Researcher: The target is a CBS domain-containing protein from Actinomycetes, possibly just one domain of it: MDGACRWYPLVTRSSTEERQVVRQVREVMTDQPLGVGPGTTVQQVATVMRDENIRAVLVLEGSRLRGLVTDRDLTVRILADGGDVTGRTVAEACGSELVTVAPDDDVDRAVHLMRSKELRRLPVVDDGQPVGIIALGDLVAERDPASAPGRTGAADPGA

The starting design is a 73-residue minibinder: QKKLKKYERIIKRIERLQKFAKDQGFDSAEELLEELIEKNKKKGKKYFPITVLYNGVPIYKFFNLELLEELLQ

A model of the two together, with the target as the first chain:
Amino acid sequence: MDGACRWYPLVTRSSTEERQVVRQVREVMTDQPLGVGPGTTVQQVATVMRDENIRAVLVLEGSRLRGLVTDRDLTVRILADGGDVTGRTVAEACGSELVTVAPDDDVDRAVHLMRSKELRRLPVVDDGQPVGIIALGDLVAERDPASAPGRTGAADPGA
Amino acid sequence: QKKLKKYERIIKRIERLQKFAKDQGFDSAEELLEELIEKNKKKGKKYFPITVLYNGVPIYKFFNLELLEELLQ
Repeated sequence: MDGACRWYPLVTRSSTEERQVVRQVREVMTDQPLGVGPGTTVQQVATVMRDENIRAVLVLEGSRLRGLVTDRDLTVRILADGGDVTGRTVAEACGSELVTVAPDDDVDRAVHLMRSKELRRLPVVDDGQPVGIIALGDLVAERDPASAPGRTGAADPGA
Repeated sequence: QKKLKKYERIIKRIERLQKFAKDQGFDSAEELLEELIEKNKKKGKKYFPITVLYNGVPIYKFFNLELLEELLQ
């Protein structure tokens, strides 16, 4: 295993019968997610993230979930372009594909999706309604608190 | 253990509600909870957003009615 525990591996021997009791997404997700409209400026979103001490917001177009945007997305998709970011919107920071999980899904499914899509957070949706956000960092801290606590998740208060 | 993790999530949910209630001018999280539950129970909605203005910007906070009722236990 990589000794840094930066990634809580699925490769552990936990693939045996000991994994018969599978945790559900709702048991580890952060509830009460915050959402914004797609025309909200990235400056406004960054301010909300700072003041609410959150790293992700949902993007909603009317009642429809359009995506999830993280502080990393703002850096990579907006700031990295350079130039004047005034007036640029959170919609521009959304990825092209919306990936979600349900609260009743097992956590292993969420981890699989995050790995295969190279995402660290997913919206949790039940019957079309946002109900939470699941973050890979929350899973690492929970599984191995002695090796991962705080040092990687110091600024990961959940959604 | 399973019970400990459940309480940790409940505590964090309470802390977020306390901050939200204070920001919205309620005296307590309990006062906010009672108002949200009363308003939304009759409509039969399990999940609902609350819109708040943050420096003139609408922000949506999503609540789960069942979880709110759990907090009043």

Where does it sit?

Modeller: Its second strand pairs with the target backbone at Pro33 and Gly35, among the target's nonpolar Leu34, Val48, Leu60 and Pro130. The target's acidic Asp31 and Glu52 face basic residues on the binder's first helix, and its Asp51 meets the first strand. All the structures and effects here are computed predictions, judged at the interface, rather than measurements.

Researcher: Call the best design so far the template. What does p.Arg13Tyr + p.Phe62His do to it?

Modeller: It gives a predicted loss, so the template stays. In the binder's first helix, Arg13 forms a salt bridge with target Asp31, whereas tyrosine finds no steady partner. On the second strand, Phe62 packs against the target's Pro33, Leu60 and Pro130 and makes a backbone hydrogen bond to Pro33. The more polar histidine keeps only Pro130, and the binder shifts. Either mutation could be responsible.

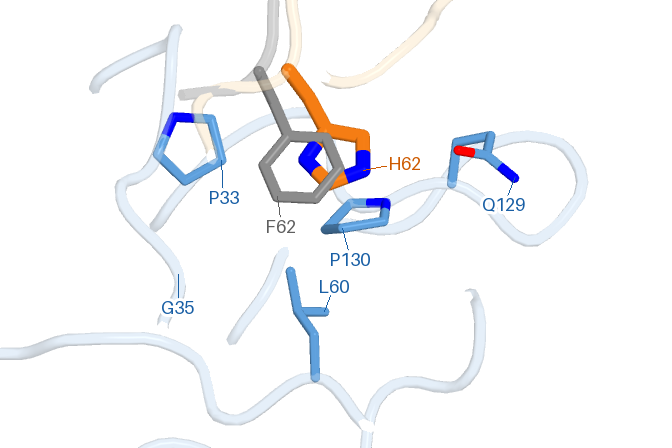
Position 62 in p.Phe62His, with the old side chain gray, the new one orange, and target Pro33, Gly35, Leu60, Gln129 and Pro130 blue. Only one of the repeated predictions is pictured each time, with dashes for its possible hydrogen bonds; the discussion ignores those that don't recur across predictions.

Researcher: What about p.Lys6Asn, in the first helix?

Modeller: That is predicted to be neutral and is not kept. Neither lysine nor asparagine has a steady target contact in this pose.

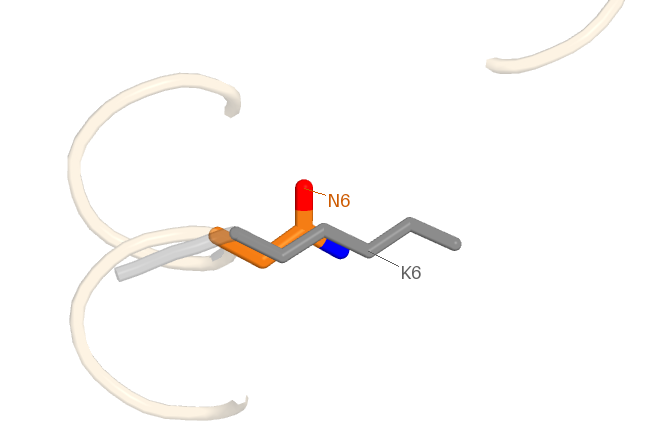
The p.Lys6Asn mutation, with no target residue close enough to draw.

Researcher: And p.Lys61Met, on the second strand?

Modeller: The predicted effect is positive, and this becomes the template. Lysine lies against target Gln32 and Leu34, while methionine touches only Leu34, plausibly a better neighbour for an uncharged chain. The pose also shifts. Binder Arg13 and Arg16 give up their salt bridges to target Asp31, while binder Lys6 reaches Asp31, Ile10 meets Gln32, and Lys12 hydrogen-bonds to the Asp51 backbone. The benefit may owe something to that rearrangement.

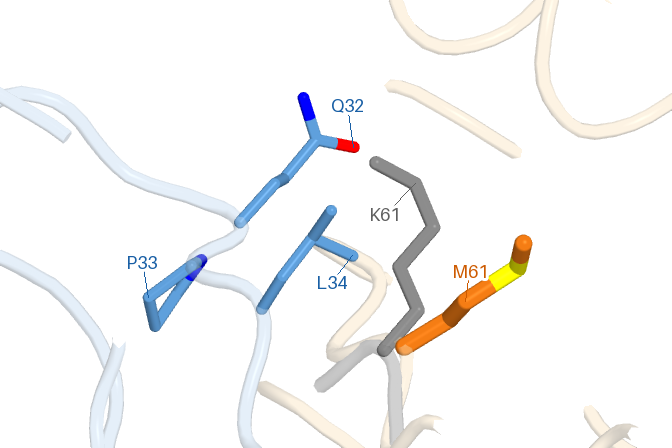
The p.Lys61Met mutation beside target Gln32, Pro33 and Leu34.

Researcher: How does p.Phe62Val + p.Leu67Val fare?

Modeller: The pair is predicted to impair binding and is dropped. Binder Phe62 now spans the target's Gln32, Pro33, Leu60, Gln129 and Pro130. Valine reaches only Pro33 and loses the backbone hydrogen bond, so it may be too small. In the binder's third helix, position 67 loses its faint contact with target Asp31, and the two effects cannot be separated.

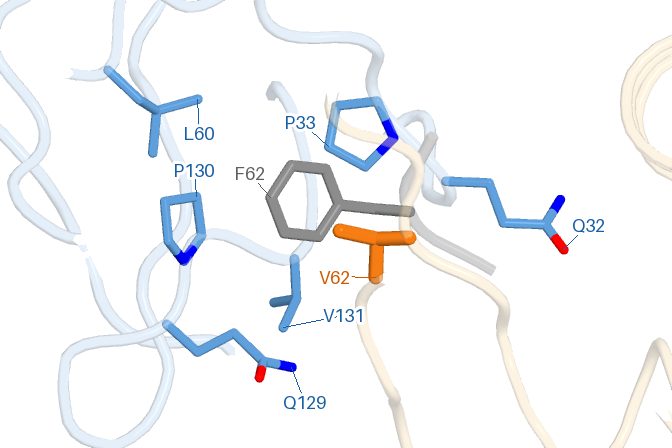
The p.Phe62Val mutation with target Gln32, Pro33, Leu60, Gln129, Pro130 and Val131.

Researcher: What happens with p.Phe63Tyr?

Modeller: It is predicted to be deleterious, leaving the template unchanged. Either ring on this second-strand position only grazes target Gln32, but the binder's adjacent Asn64 loses a backbone hydrogen bond to that residue. The added hydroxyl may disturb how the strand sits.

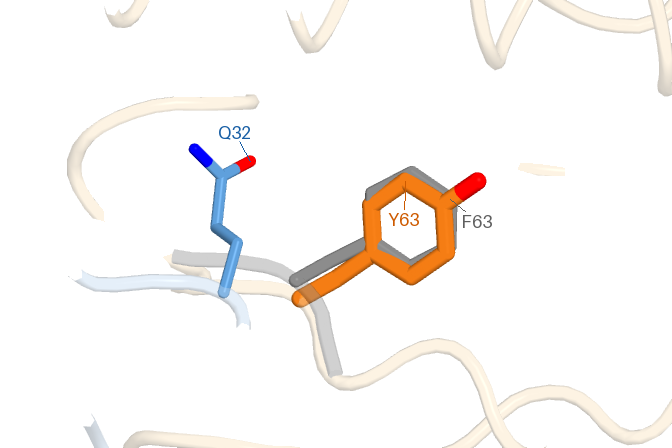
The p.Phe63Tyr mutation near target Gln32.

Researcher: And p.Phe62Ile?

Modeller: This step brings a predicted gain and is carried forward. Isoleucine retains the backbone hydrogen bond to target Pro33 and packs on both Pro33 and Pro130, though it gives up Gln32, Leu60 and Gln129. It branches close to the backbone, which suits a strand, and has one more carbon than valine. That may give a snug fit, although the contacts alone do not show why it beats phenylalanine.

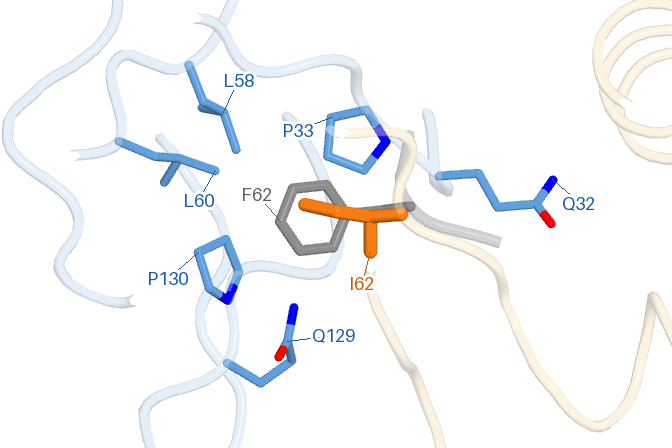
The p.Phe62Ile mutation with target Gln32, Pro33, Leu58, Leu60, Gln129 and Pro130.

Researcher: What does p.Arg9Tyr + p.Asn64Asp do?

Modeller: It causes a large predicted loss and is discarded. The binder's helical Arg9 hydrogen-bonds to the backbone of target Asp31, whereas tyrosine rests against Thr30. On the second strand, Asn64 hydrogen-bonds to both Asp31 and Gln32. Aspartate loses those bonds and puts a negative charge beside Asp31. Repulsion and lost hydrogen bonds are likely causes, though neither mutation is isolated.

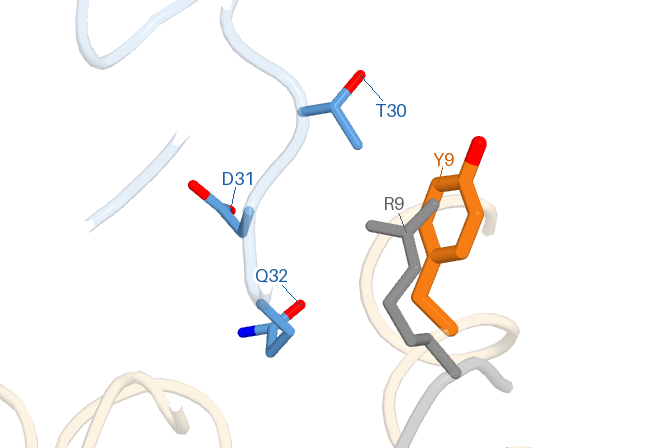
The p.Arg9Tyr mutation with target Thr30, Asp31 and Gln32.

Researcher: How about p.Tyr54Arg + p.Val57Ala?

Modeller: Together they are predicted to improve binding, and both join the template. On the binder's first strand, Tyr54 packs on target Val48 and hydrogen-bonds to Asp51. Arginine keeps the Val48 contact and forms a salt bridge with Asp51, suiting a patch that is both nonpolar and acidic. On the second strand, the smaller Ala57 touches target Thr40 where valine touched Gln44. Binder Asn55 gains a backbone hydrogen bond with Gln44, and binder Tyr60 gains a hydrogen bond to the backbone of target Gly62. The credit belongs to the pair.

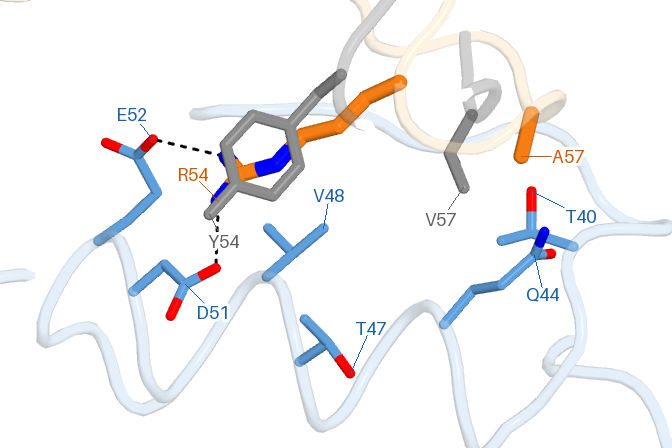
The p.Tyr54Arg + p.Val57Ala mutations with target Thr40, Gln44, Thr47, Val48, Asp51 and Glu52.

Researcher: What does p.Phe63Tyr do on this template?

Modeller: The predicted effect is strongly negative, so phenylalanine stays. Both side chains again just brush target Gln32, and the contacts offer no explanation for a loss this large.

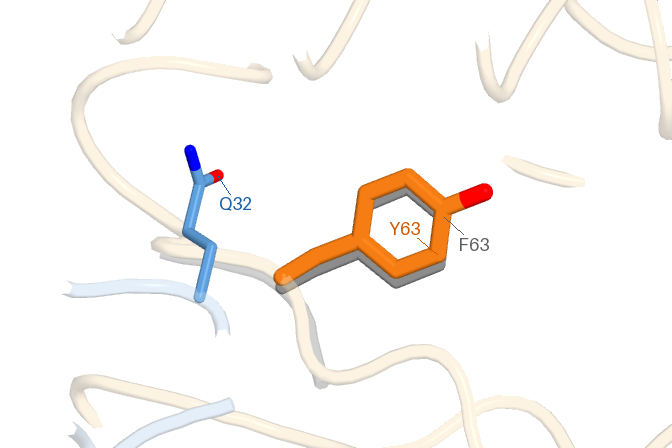
The p.Phe63Tyr mutation beside target Gln32.

Researcher: And p.Phe63Tyr + p.Leu67Asp?

Modeller: That is also predicted to be strongly deleterious, and neither is kept. Binder Leu67 lightly touches target Asp31 and Gln32, while aspartate brings a like charge near Asp31. Binder Tyr47 loses its hydrogen bond to Asp31, and binder Lys12 its salt bridge to target Glu52. Tyr63, still skimming Gln32, gives a large loss by itself, so the aspartate's share is unclear.

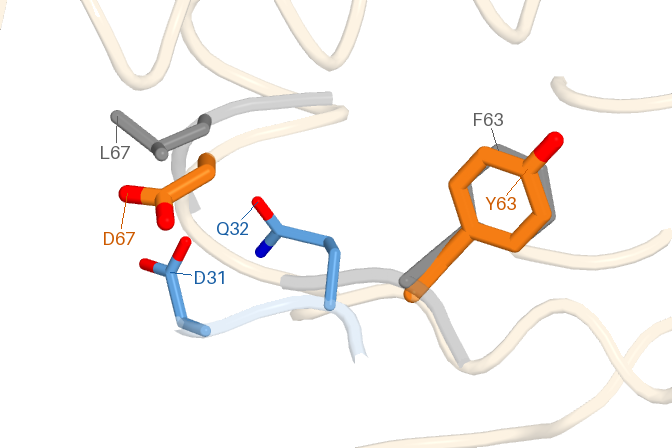
The p.Phe63Tyr + p.Leu67Asp mutations with target Asp31 and Gln32.

Researcher: What about p.Phe48Ile, on the first strand?

Modeller: It is predicted to impair binding, and the template holds. Neither side chain steadily touches the target. Yet despite new contacts from the first helix, the binder loses its hydrogen bonds from Ile62 to target Pro33 and from Tyr47 to target Asp31, along with the Lys12 salt bridge. Phe48 may support the fold that positions those residues.

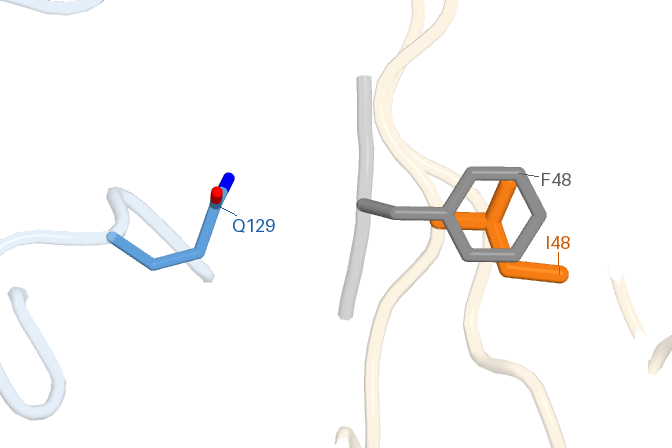
The p.Phe48Ile mutation with target Gln129.

Researcher: How does p.Ile62Leu compare?

Modeller: It produces a large predicted loss, so isoleucine remains. Leucine preserves the backbone bond and packing with target Pro33, but trades Pro130 for Leu60. Binder Tyr60 lets go of target Gly62 and binder Lys12 of Glu52, and new salt bridges elsewhere do not compensate. Since the two side chains are isomers, shape probably matters here beyond size and hydrophobicity.

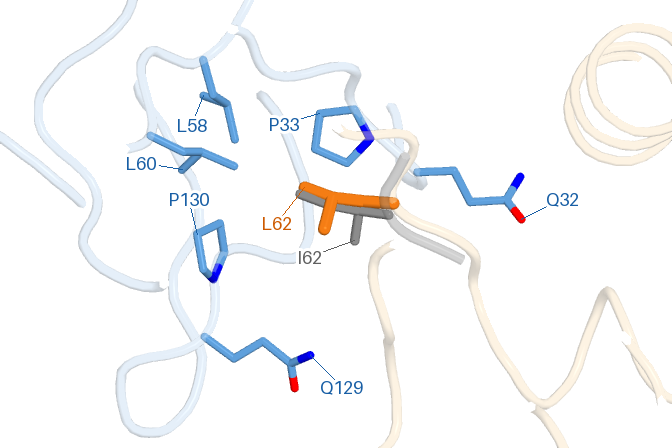
The p.Ile62Leu mutation with target Gln32, Pro33, Leu58, Leu60, Gln129 and Pro130.

Researcher: And p.Ile59Met, on the same strand?

Modeller: The predicted effect is neutral, and it is not adopted. Isoleucine has glancing contacts with the target's Leu34, Gly35, Val36 and Val48, while methionine packs more firmly on Leu34 and Val48. Binder Lys46 also comes near the like-charged target Arg26. This nonpolar patch seems to accept either side chain.

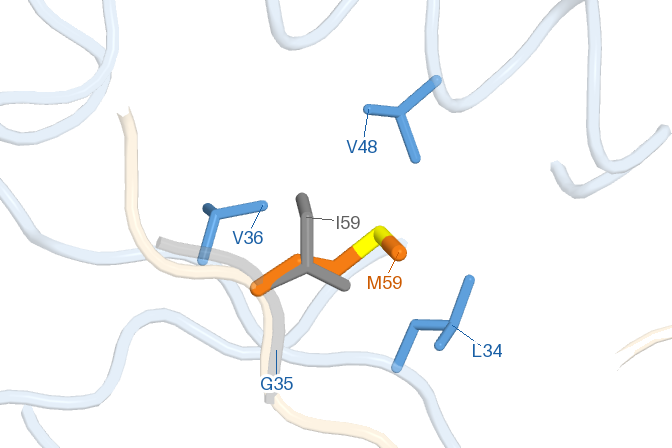
The p.Ile59Met mutation with target Leu34, Gly35, Val36 and Val48.

Researcher: What comes of p.Ile11Leu + p.Leu67Asp?

Modeller: Binding is predicted to be greatly impaired, and both are set aside. Position 11, in the binder's first helix, has no steady target contact with either residue. Asp67 again sits near target Asp31, and binder Tyr47 loses its hold there. Charge repulsion fits both designs containing Asp67, though an indirect effect of Leu11 remains possible.

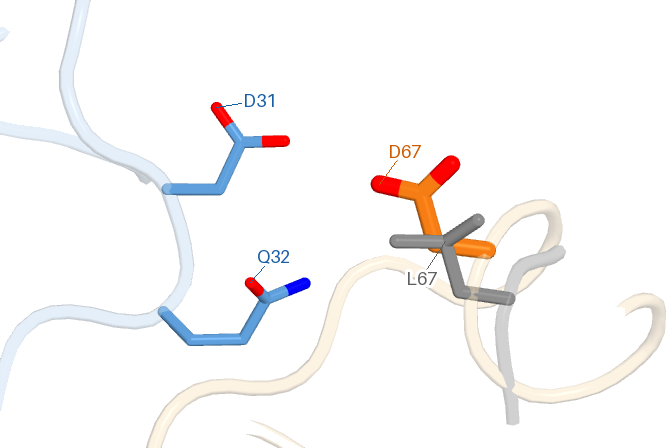
The p.Leu67Asp mutation with target Asp31 and Gln32.

Researcher: And p.Lys6Asn + p.Phe63Tyr?

Modeller: The combination is predicted to be deleterious and is not carried forward. Binder Lys6 now packs on target Asp31 and makes a backbone hydrogen bond with Gln32, and asparagine keeps only that bond. Tyr63 still grazes Gln32, while the binder's links to target Glu52 and Gly62 disappear. The loss is milder than with Tyr63 alone on this template, for reasons the contacts do not reveal.

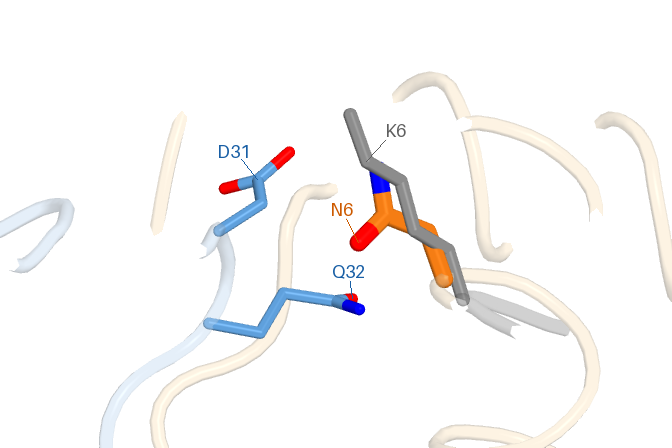
The p.Lys6Asn mutation with target Asp31 and Gln32.

Researcher: What does p.Lys5Arg do?

Modeller: It is predicted to be neutral, so the template stands. Neither residue holds a steady target contact from this spot on the first helix. Binder Lys6 gains a salt bridge to target Asp31 while binder Lys12 loses its bridge to Glu52, perhaps an even trade.

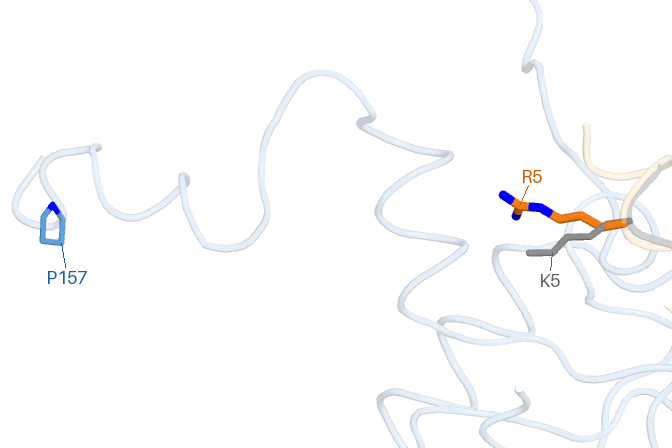
The p.Lys5Arg mutation with target Pro157.

Researcher: Which design is best overall?

Modeller: The one carrying p.Tyr54Arg + p.Val57Ala + p.Lys61Met + p.Phe62Ile: QKKLKKYERIIKRIERLQKFAKDQGFDSAEELLEELIEKNKKKGKKYFPITVLRNGAPIYMIFNLELLEELLQ

It represents a large predicted gain over the start, and its modelled interface is confident.

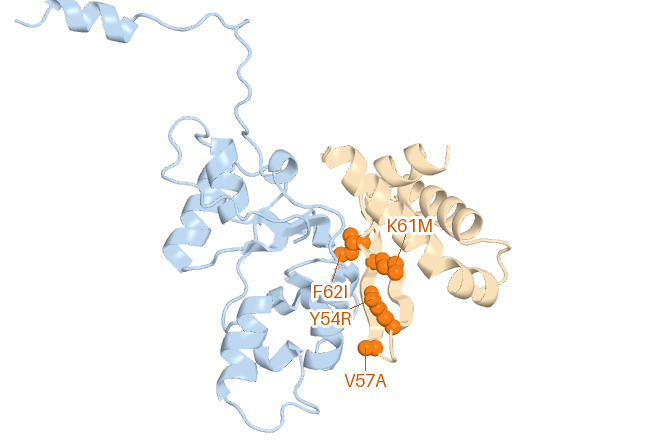
The final complex, with the target pale blue, the binder pale orange and the side chains that differ from the start as orange spheres.

Researcher: So what does this target want from a binder?

Modeller: The predictions favor a strand that pairs, through binder positions 60 and 62, with the backbone of target Gly35 and Pro33. Along it they favor Tyr60 reaching target Gly62, methionine at 61 against Leu34, and isoleucine at 62 against Pro33 and Pro130. Position 59 takes isoleucine or methionine.

Around that strand, they favor basic side chains and hydrogen-bond donors facing the target's acids: binder Arg54 at Asp51, introduced together with the small Ala57; Lys12 and Arg16 at Glu52; and Arg9, Tyr47 and Asn64 at Asp31.

They disfavor leucine at binder position 62 and tyrosine at 63. On the evidence of paired mutations, they also argue against histidine or valine at 62, and against aspartate at 64 or 67, near target Asp31. Binder Phe48 and Phe63 appear worth keeping even though they make little direct contact with the target.